Designing a minibinder against ComFB

This site on ComFB, a late competence development protein from Methylomonas, asks a binder to cover small nonpolar patches while satisfying the polar groups around them. A leucine, a valine and a tryptophan offer greasy surface, but they lie among acidic side chains, glutamines and exposed backbone.

Target sequence: MFDICNYYEQLVTDQLWQLKEQSEETLPPSFLMDVACLALNSLPNCYVRNLVDKGAGMTEKEHQDMRDAAMKAIEQAILVVNRHPHDARDE

Starting binder, 86 residues: MLRIIERLLRIVEEIYEIAEYPARRKILRQLLEMIRRLLREKGEGITREEAVDLARKVYIHVKFMEDPRLEGHIRRVKALLEEARN

Co-folded model of the target and the binder:
């Protein structure tokens, strides 16, 4: 069946979960979702049939490059979301 | 090779219990499915190549998590990988 995954989605959501756990403030779910969407939309697509095989096929440098790209995308997305306060979309 | 894969399963199960992050649980579930399928379908017929391949995949992904709580688990997986390789 269609068991397709996006490896950048794994990296972005992992990093955002860490941000949520480390933040002194409770970050609203809508904020995190908006950041995730913006970050992922700014990253190249990385659709794979299997996350395990994709990761196993990468060198440590390749994986670190993807992690760095995901973090940069998240940082930029946070700046964008903060400039456009989201009161009407925070439900 | 069977014993090595059985030990690998226990390690990945331990990691899954620690993993609170949904993304990590997704990868770990895929690993657990692969390990359990190999055990169920081949058991004593598990080859060295199959055991090395699976232990390597576990090692790589657990290292990629970069989680200090997993340092002991990483060492145990590496030991199993080396045991499978001889």
């Amino acid at each position: 069946m269609f068991d397709i995954c996006n490896y950048y989605e794994q990296l972005v959501t992992d990093q955002l979960w860490q941000l949520k756990e480390q933040s002194e403030e409770t970050l609203p779910p809508s904020f995190l979702m908006d950041v995730a969407c913006l970050a992922l939309n700014s990253l190249p697509n990385c659709y794979v049939r299997n996350l395990v095989d994709k990761g196993a096929g990468m060198t440590e440098k390749e994986h670190q490059d993807m992690r760095d790209a995901a973090m940069k995308a998240i940082e930029q997305a946070i700046l964008v979301v903060n400039r456009h306060p989201h009161d009407a979309r925070d439900e | 090779m069977l014993r090595i894969i059985e030990r690998l399963l226990r390690i990945v199960e331990e990691i899954y219990e620690i993993a609170e992050y949904p993304a990590r649980r997704k990868i770990l579930r895929q690993l657990l499915e692969m390990i359990r399928r190999l055990l169920r379908e081949k058991g004593e017929g598990i080859t060295r190549e199959e055991a090395v391949d699976l232990a390597r995949k576990v090692y790589i992904h657990v290292k990629f998590m970069e989680d200090p709580r997993l340092e002991g688990h990483i060492r145990r997986v590496k030991a199993l990988l080396e045991e499978a390789r001889n």

The binder's helix 2 and the loop before it run from target W17 and D14 to L51 and V52. Helix 3 meets the target between V52 and H63. Every structure described here, and every gain, loss or tie, is computed rather than measured. Each step starts from the best design so far, and only swaps that rank better are carried forward.

Step 1. H61T, in helix 3, ranks better and is kept. The histidine lies against target V52 and G55 and hydrogen-bonds to the V52 backbone, whereas threonine only grazes V52. Elsewhere, binder I27, Q30 and E66 gain packing against target Q10, N50 and R67 respectively, while binder A23 loses some. Removing the ring may let the helices settle more comfortably.

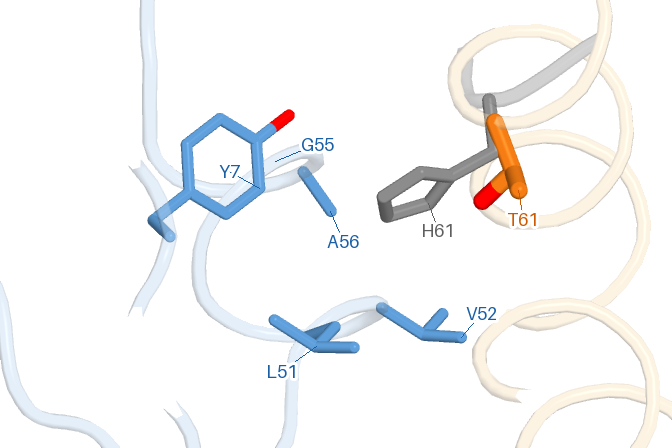
H61T, with the old side chain in gray, the new one in orange, and target Y7, L51, V52, G55 and A56 in blue. Here and below, any dashes link polar atoms that lie close in one sampled model; the discussion ignores those that don't recur across predictions.

Step 2. K57L, also in helix 3, gives a poorer predicted binder. Leucine still touches target V52 but cannot replace the lysine's salt bridge to target D53. Binder R56 also loses its hydrogen bond to the target A56 backbone. A new bond from the binder M65 backbone to target Q18 apparently does not compensate.

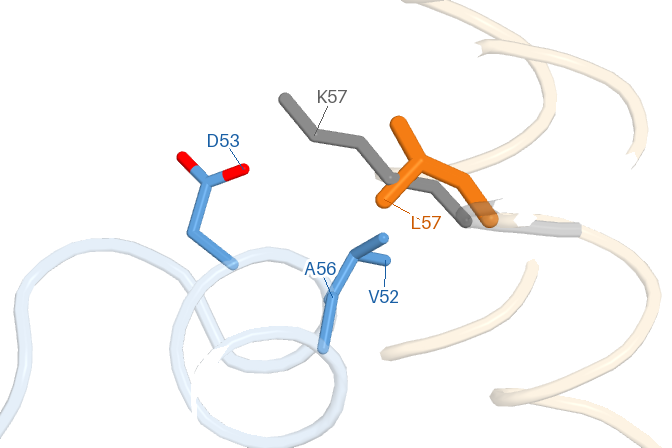
K57L beside target V52, D53 and A56.

Step 3. With T61E, computed binding goes down sharply. Glutamate makes fuller contact with target V52 than threonine does, but binder I27 and E66 lose the packing gained in step 1, and the binder R56 hydrogen bond disappears. A carboxylate is probably costly to strip of water against a valine, especially with target D53 nearby.

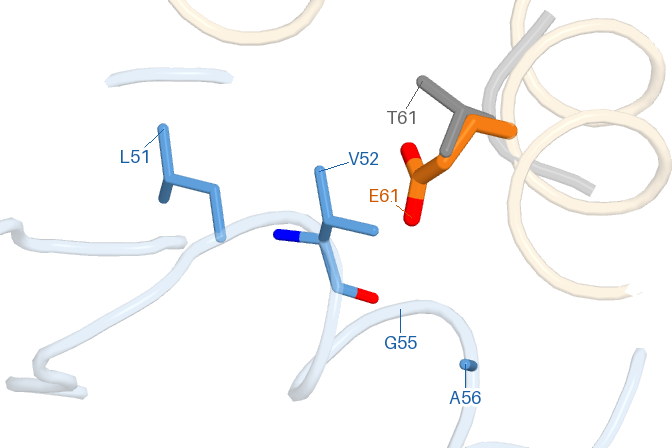
T61E facing target L51, V52, G55 and A56.

Step 4. K63Y, in helix 3, leaves the ranking about the same and is not kept. The lysine's salt bridge to target E60 gives way to a hydrogen bond and packing from tyrosine. These seem to be comparable ways of engaging that glutamate.

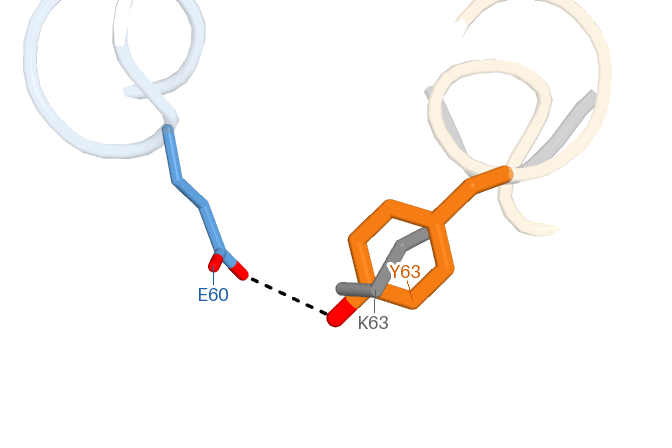
K63Y next to target E60.

Step 5. Predicted affinity decreases when I27Y in helix 2 is paired with I60W in helix 3. Tyrosine keeps the isoleucine's contacts with target Q10 and L51, adds V52 and Y7, and hydrogen-bonds to Y7. Tryptophan rests on target E60 in place of A56. However, binder K26 leaves target L51, and binder F64 leaves target G55 and E60. The larger rings may displace their neighbours, though neither swap can be blamed separately.

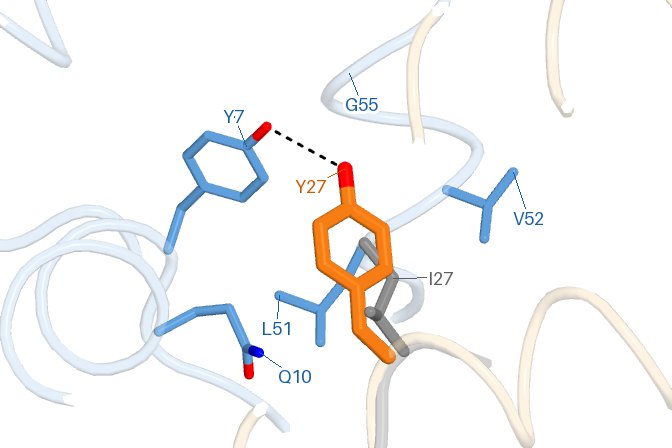
I27Y among target Y7, Q10, L51, V52 and G55.

Step 6. R24T, in helix 2, ranks worse. Arginine forms a salt bridge with target D14, and threonine replaces it with a hydrogen bond. Binder A23 regains packing on target Q10 and D14, while binder Q30 parts from target N50. The aspartate appears to prefer a positively charged partner to a neutral donor.

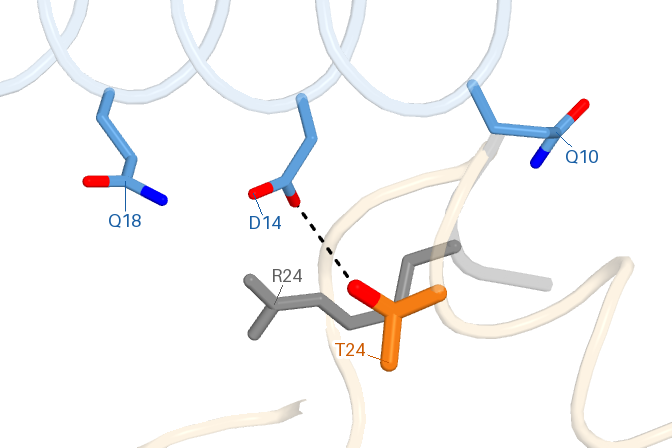
R24T near target Q10, D14 and Q18.

Step 7. L31F, in helix 2, makes a much poorer predicted binder. Leucine sits against target V52, but the variant cannot be placed reliably on the target, so its contacts are unknown. Phenylalanine is also nonpolar, which points to its size or rigid shape as the likely difficulty.

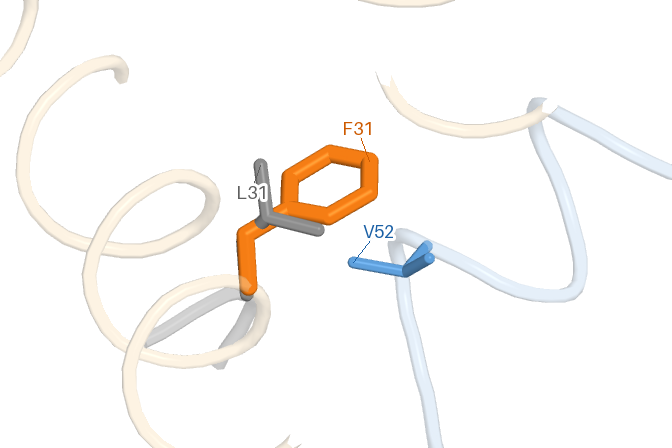
L31F with target V52.

Step 8. L31K also ranks far worse than the best design so far. Again the modelled complex is too uncertain to read. Lysine is flexible, but it is longer than leucine and would bring a charge to the nonpolar contact with target V52, either of which could matter.

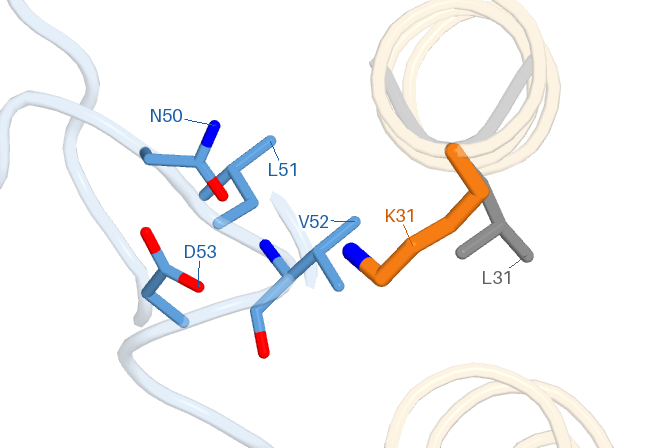
L31K laid onto the earlier design's pose, near target N50, L51, V52 and D53.

Step 9. L31Y brings a large decrease in predicted affinity. No dependable arrangement emerges to show what replaces the leucine's contact with target V52. Taken with phenylalanine and lysine, tyrosine suggests that this position has little room for anything longer than leucine, whatever its polarity.

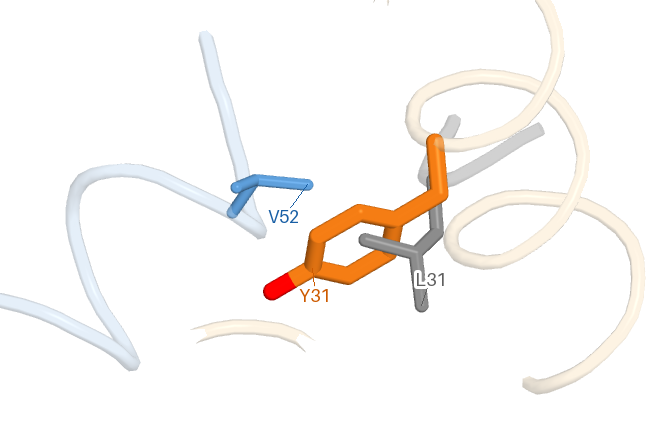
L31Y with target V52.

Step 10. Computed binding goes down with T61W. Unlike threonine, tryptophan spreads over target Y7, V52 and G55, and it hydrogen-bonds to the V52 backbone. Binder A23 and K57 gain contacts too, but binder Q30 loses target N50 and binder F64 loses target E60. As with histidine, fitting a ring here may cost more than its contacts return.

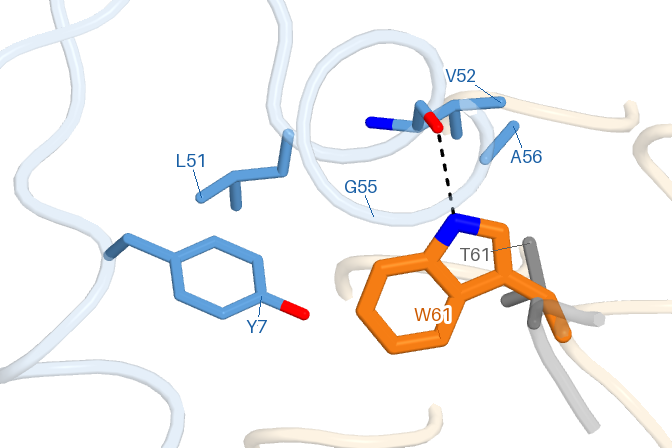
T61W alongside target Y7, L51, V52, G55 and A56.

Step 11. R24L is a poorer predicted binder. The salt bridge to target D14 is gone, leucine merely brushes target Q10, and binder K57 slips off target V52. Since both a polar and a nonpolar replacement fall short, arginine's charge and reach are probably what count.

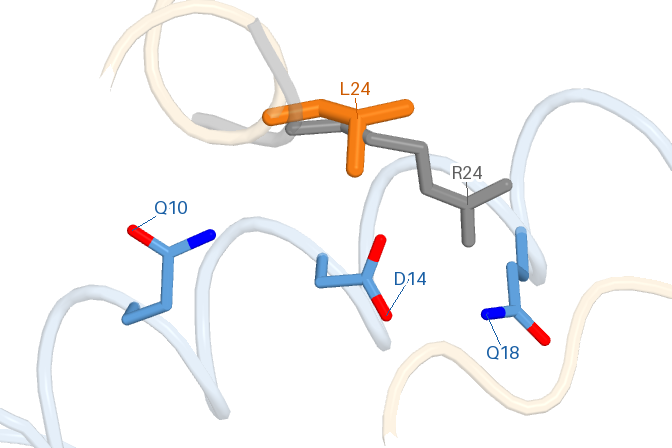
R24L near target Q10, D14 and Q18.

Step 12. After I27E, predicted affinity is essentially unchanged, and isoleucine stays. Glutamate retains the contact with target L51, presumably through its methylene groups, and gives up target Q10. Binder R24 adds packing on target D14, while binder K57 loses target V52. Position 27 seems exposed enough to tolerate a charge.

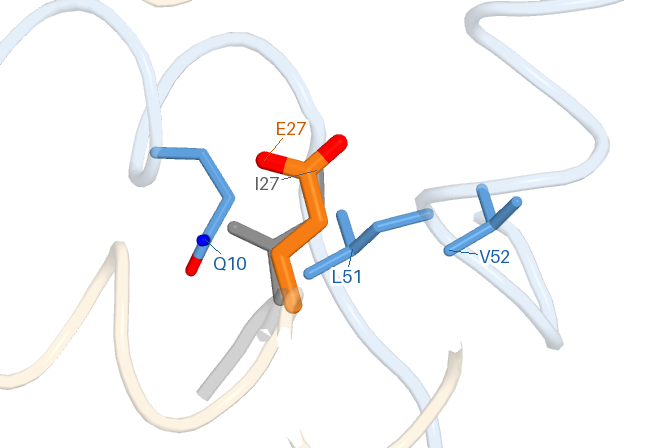
I27E beside target Q10, L51 and V52.

Step 13. P22Y and A23L, together at the start of helix 2, rank far worse. Proline lightly touches target W17, whereas tyrosine finds no lasting partner. The alanine's backbone hydrogen bond to target Q10 is replaced by leucine packing on target E9 and T13. Binder K26 and Q30 both lose packing on target L51, with K26 moving to target C5. Added bulk or loss of the proline may shift the helix, but the pair does not separate these causes.

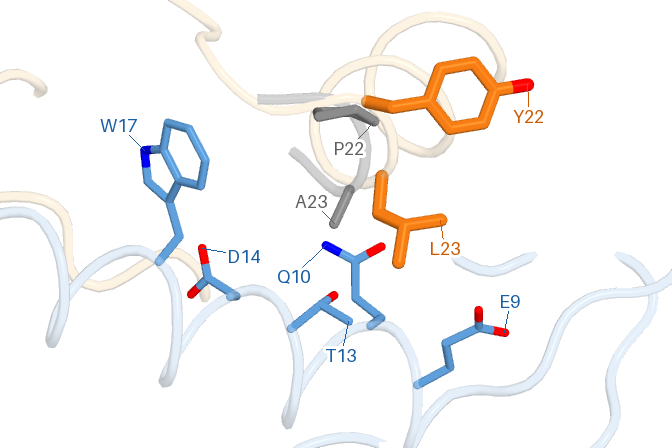
P22Y and A23L opposite target E9, Q10, T13, D14 and W17.

Step 14. A23Y alone decreases predicted affinity. In place of the alanine's backbone bond to target Q10, tyrosine hydrogen-bonds to target E9 and the N6 backbone and lies against E9, Q10 and L51. Binder I27 loses target Q10. The contacts look richer overall and do not readily explain the drop, though a small residue may let the helix approach more closely.

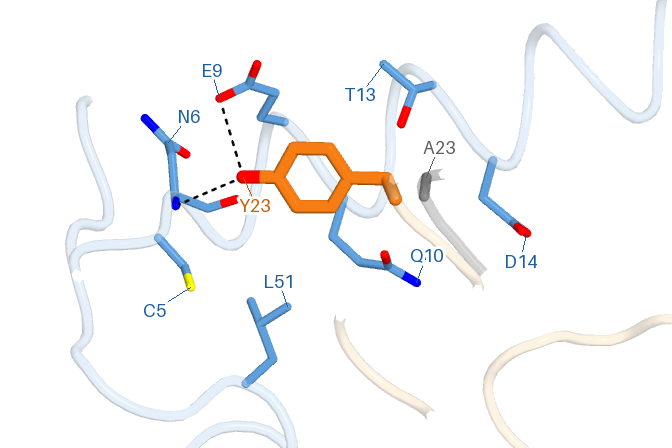
A23Y among target residues including N6, E9, Q10 and L51.

Step 15. M34K, in helix 2, ranks about level and is not carried forward. Like methionine, lysine leans on target V52, and it adds a salt bridge to target D53. Binder K57 gains contact with target A56. The new bridge may add little because K57 already pairs with the same aspartate.

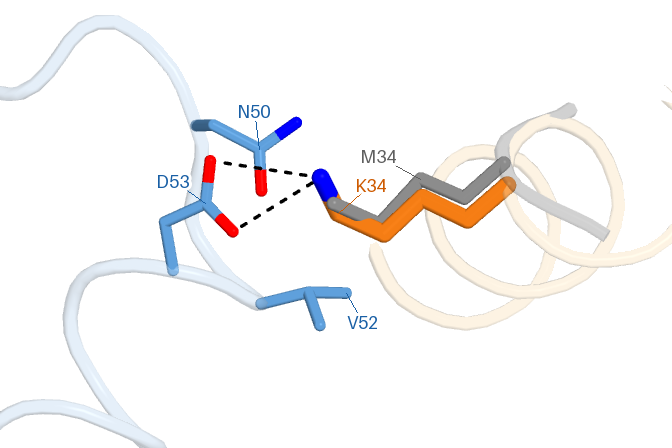
M34K next to target N50, V52 and D53.

Step 16. Combining K57L with M65N, both in helix 3, sends computed binding down steeply. The swaps remove the lysine that pairs with target D53 and a methionine that skims target D14, Q18 and R67. The variant's placement is too doubtful to assign new contacts. The drop exceeds that of K57L alone, suggesting that M65N does further harm, at least in this combination.

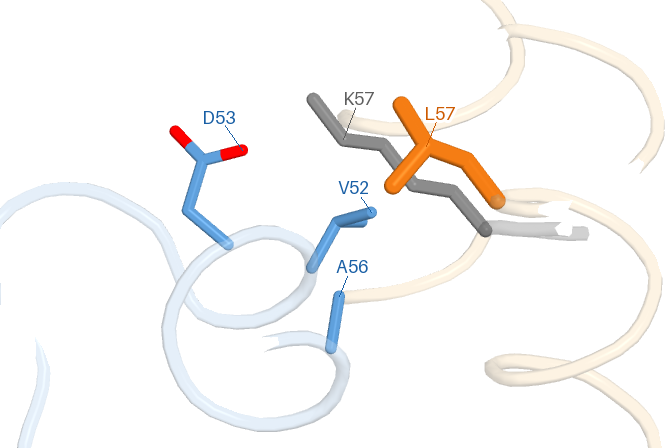
K57L with target V52, D53 and A56.

Step 17. T61N increases predicted affinity and becomes the best design so far. Where threonine hardly reaches target V52, asparagine rests against it and hydrogen-bonds to its backbone. Binder A23 and K57 gain packing on target Q10 and A56, while binder I27 and Q30 lose target Q10 and N50. Histidine and tryptophan bond to that backbone too, so asparagine's advantage is plausibly that it does so with a compact, neutral side chain.

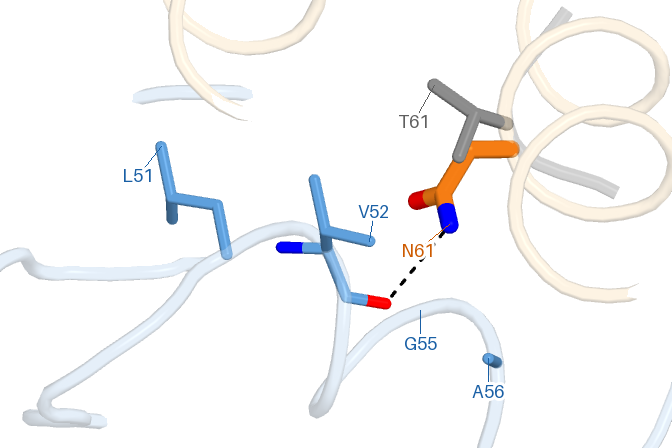
T61N facing target L51, V52, G55 and A56.

Step 18. Y21E, in the loop before helix 2, and L31A together give a better predicted binder, and both are kept. Tyrosine lies across target D14, W17, Q18 and E21; glutamate keeps the W17 contact and hydrogen-bonds to Q18. Alanine retains only a trace of the leucine's contact with target V52. Binder E20 is no longer close to the like charge of target E21, binder R24 gains packing on target D14, and binder K57 loses target V52. Less repulsion or less crowding could explain the gain, but neither swap is tested alone.

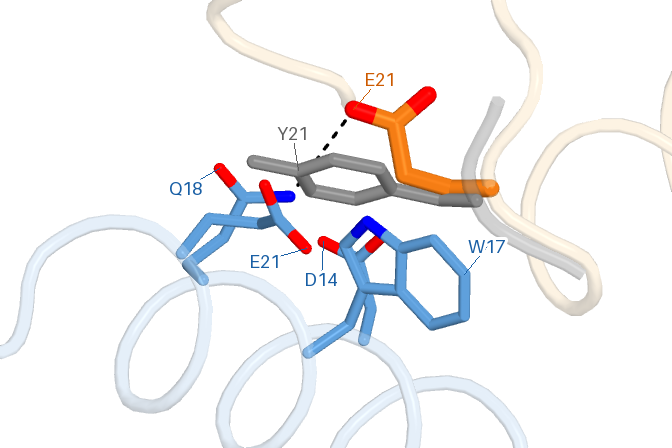
Y21E beside target D14, W17, Q18 and E21.

The design from step 18 is the best overall, carrying Y21E, L31A and H61N relative to the start. It ranks far better than the starting binder, and its interface is predicted with confidence.

Final sequence: MLRIIERLLRIVEEIYEIAEEPARRKILRQALEMIRRLLREKGEGITREEAVDLARKVYINVKFMEDPRLEGHIRRVKALLEEARN

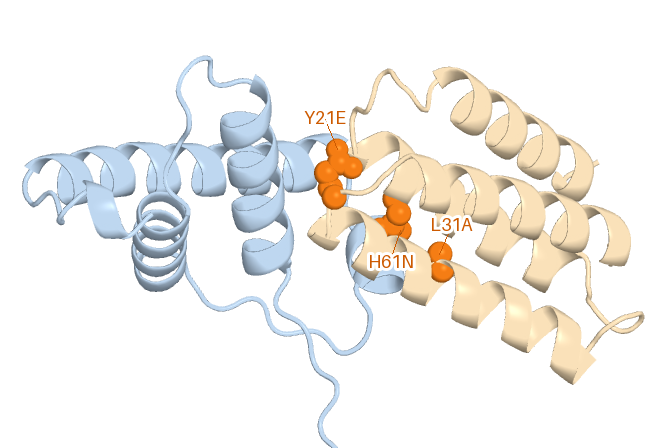
The final complex, with the target in pale blue, the binder in pale orange and the side chains that differ from the start as orange spheres.

The predictions favor a binder that surrounds target L51 and V52 without crowding them. Binder K26, I27 and Q30 cover the leucine, M34 and N61 meet the valine, and Q30 and N61 hydrogen-bond to the target backbone there. Position 61 does best with a compact, neutral hydrogen-bond donor. At position 31, alanine suits the best design, although its evidence is shared with glutamate at 21. Further along helix 3, binder I60 and F64 supply nonpolar cover from target G55 to H63.

Around this centre, the predictions favor positive partners for target D14 and D53, supplied by binder R24 and K57. They also favor keeping the small binder residues P22 and A23 against target W17 and Q10, and probably binder M65. There is more freedom at binder positions 27, 34 and 63, which accept glutamate, lysine and tyrosine respectively with little change. The swaps to avoid are rings or lysine at 31, rings or a negative charge at 61, bulk at the start of helix 2, and tyrosine at 27 combined with tryptophan at 60, even when the larger side chain touches more of the target.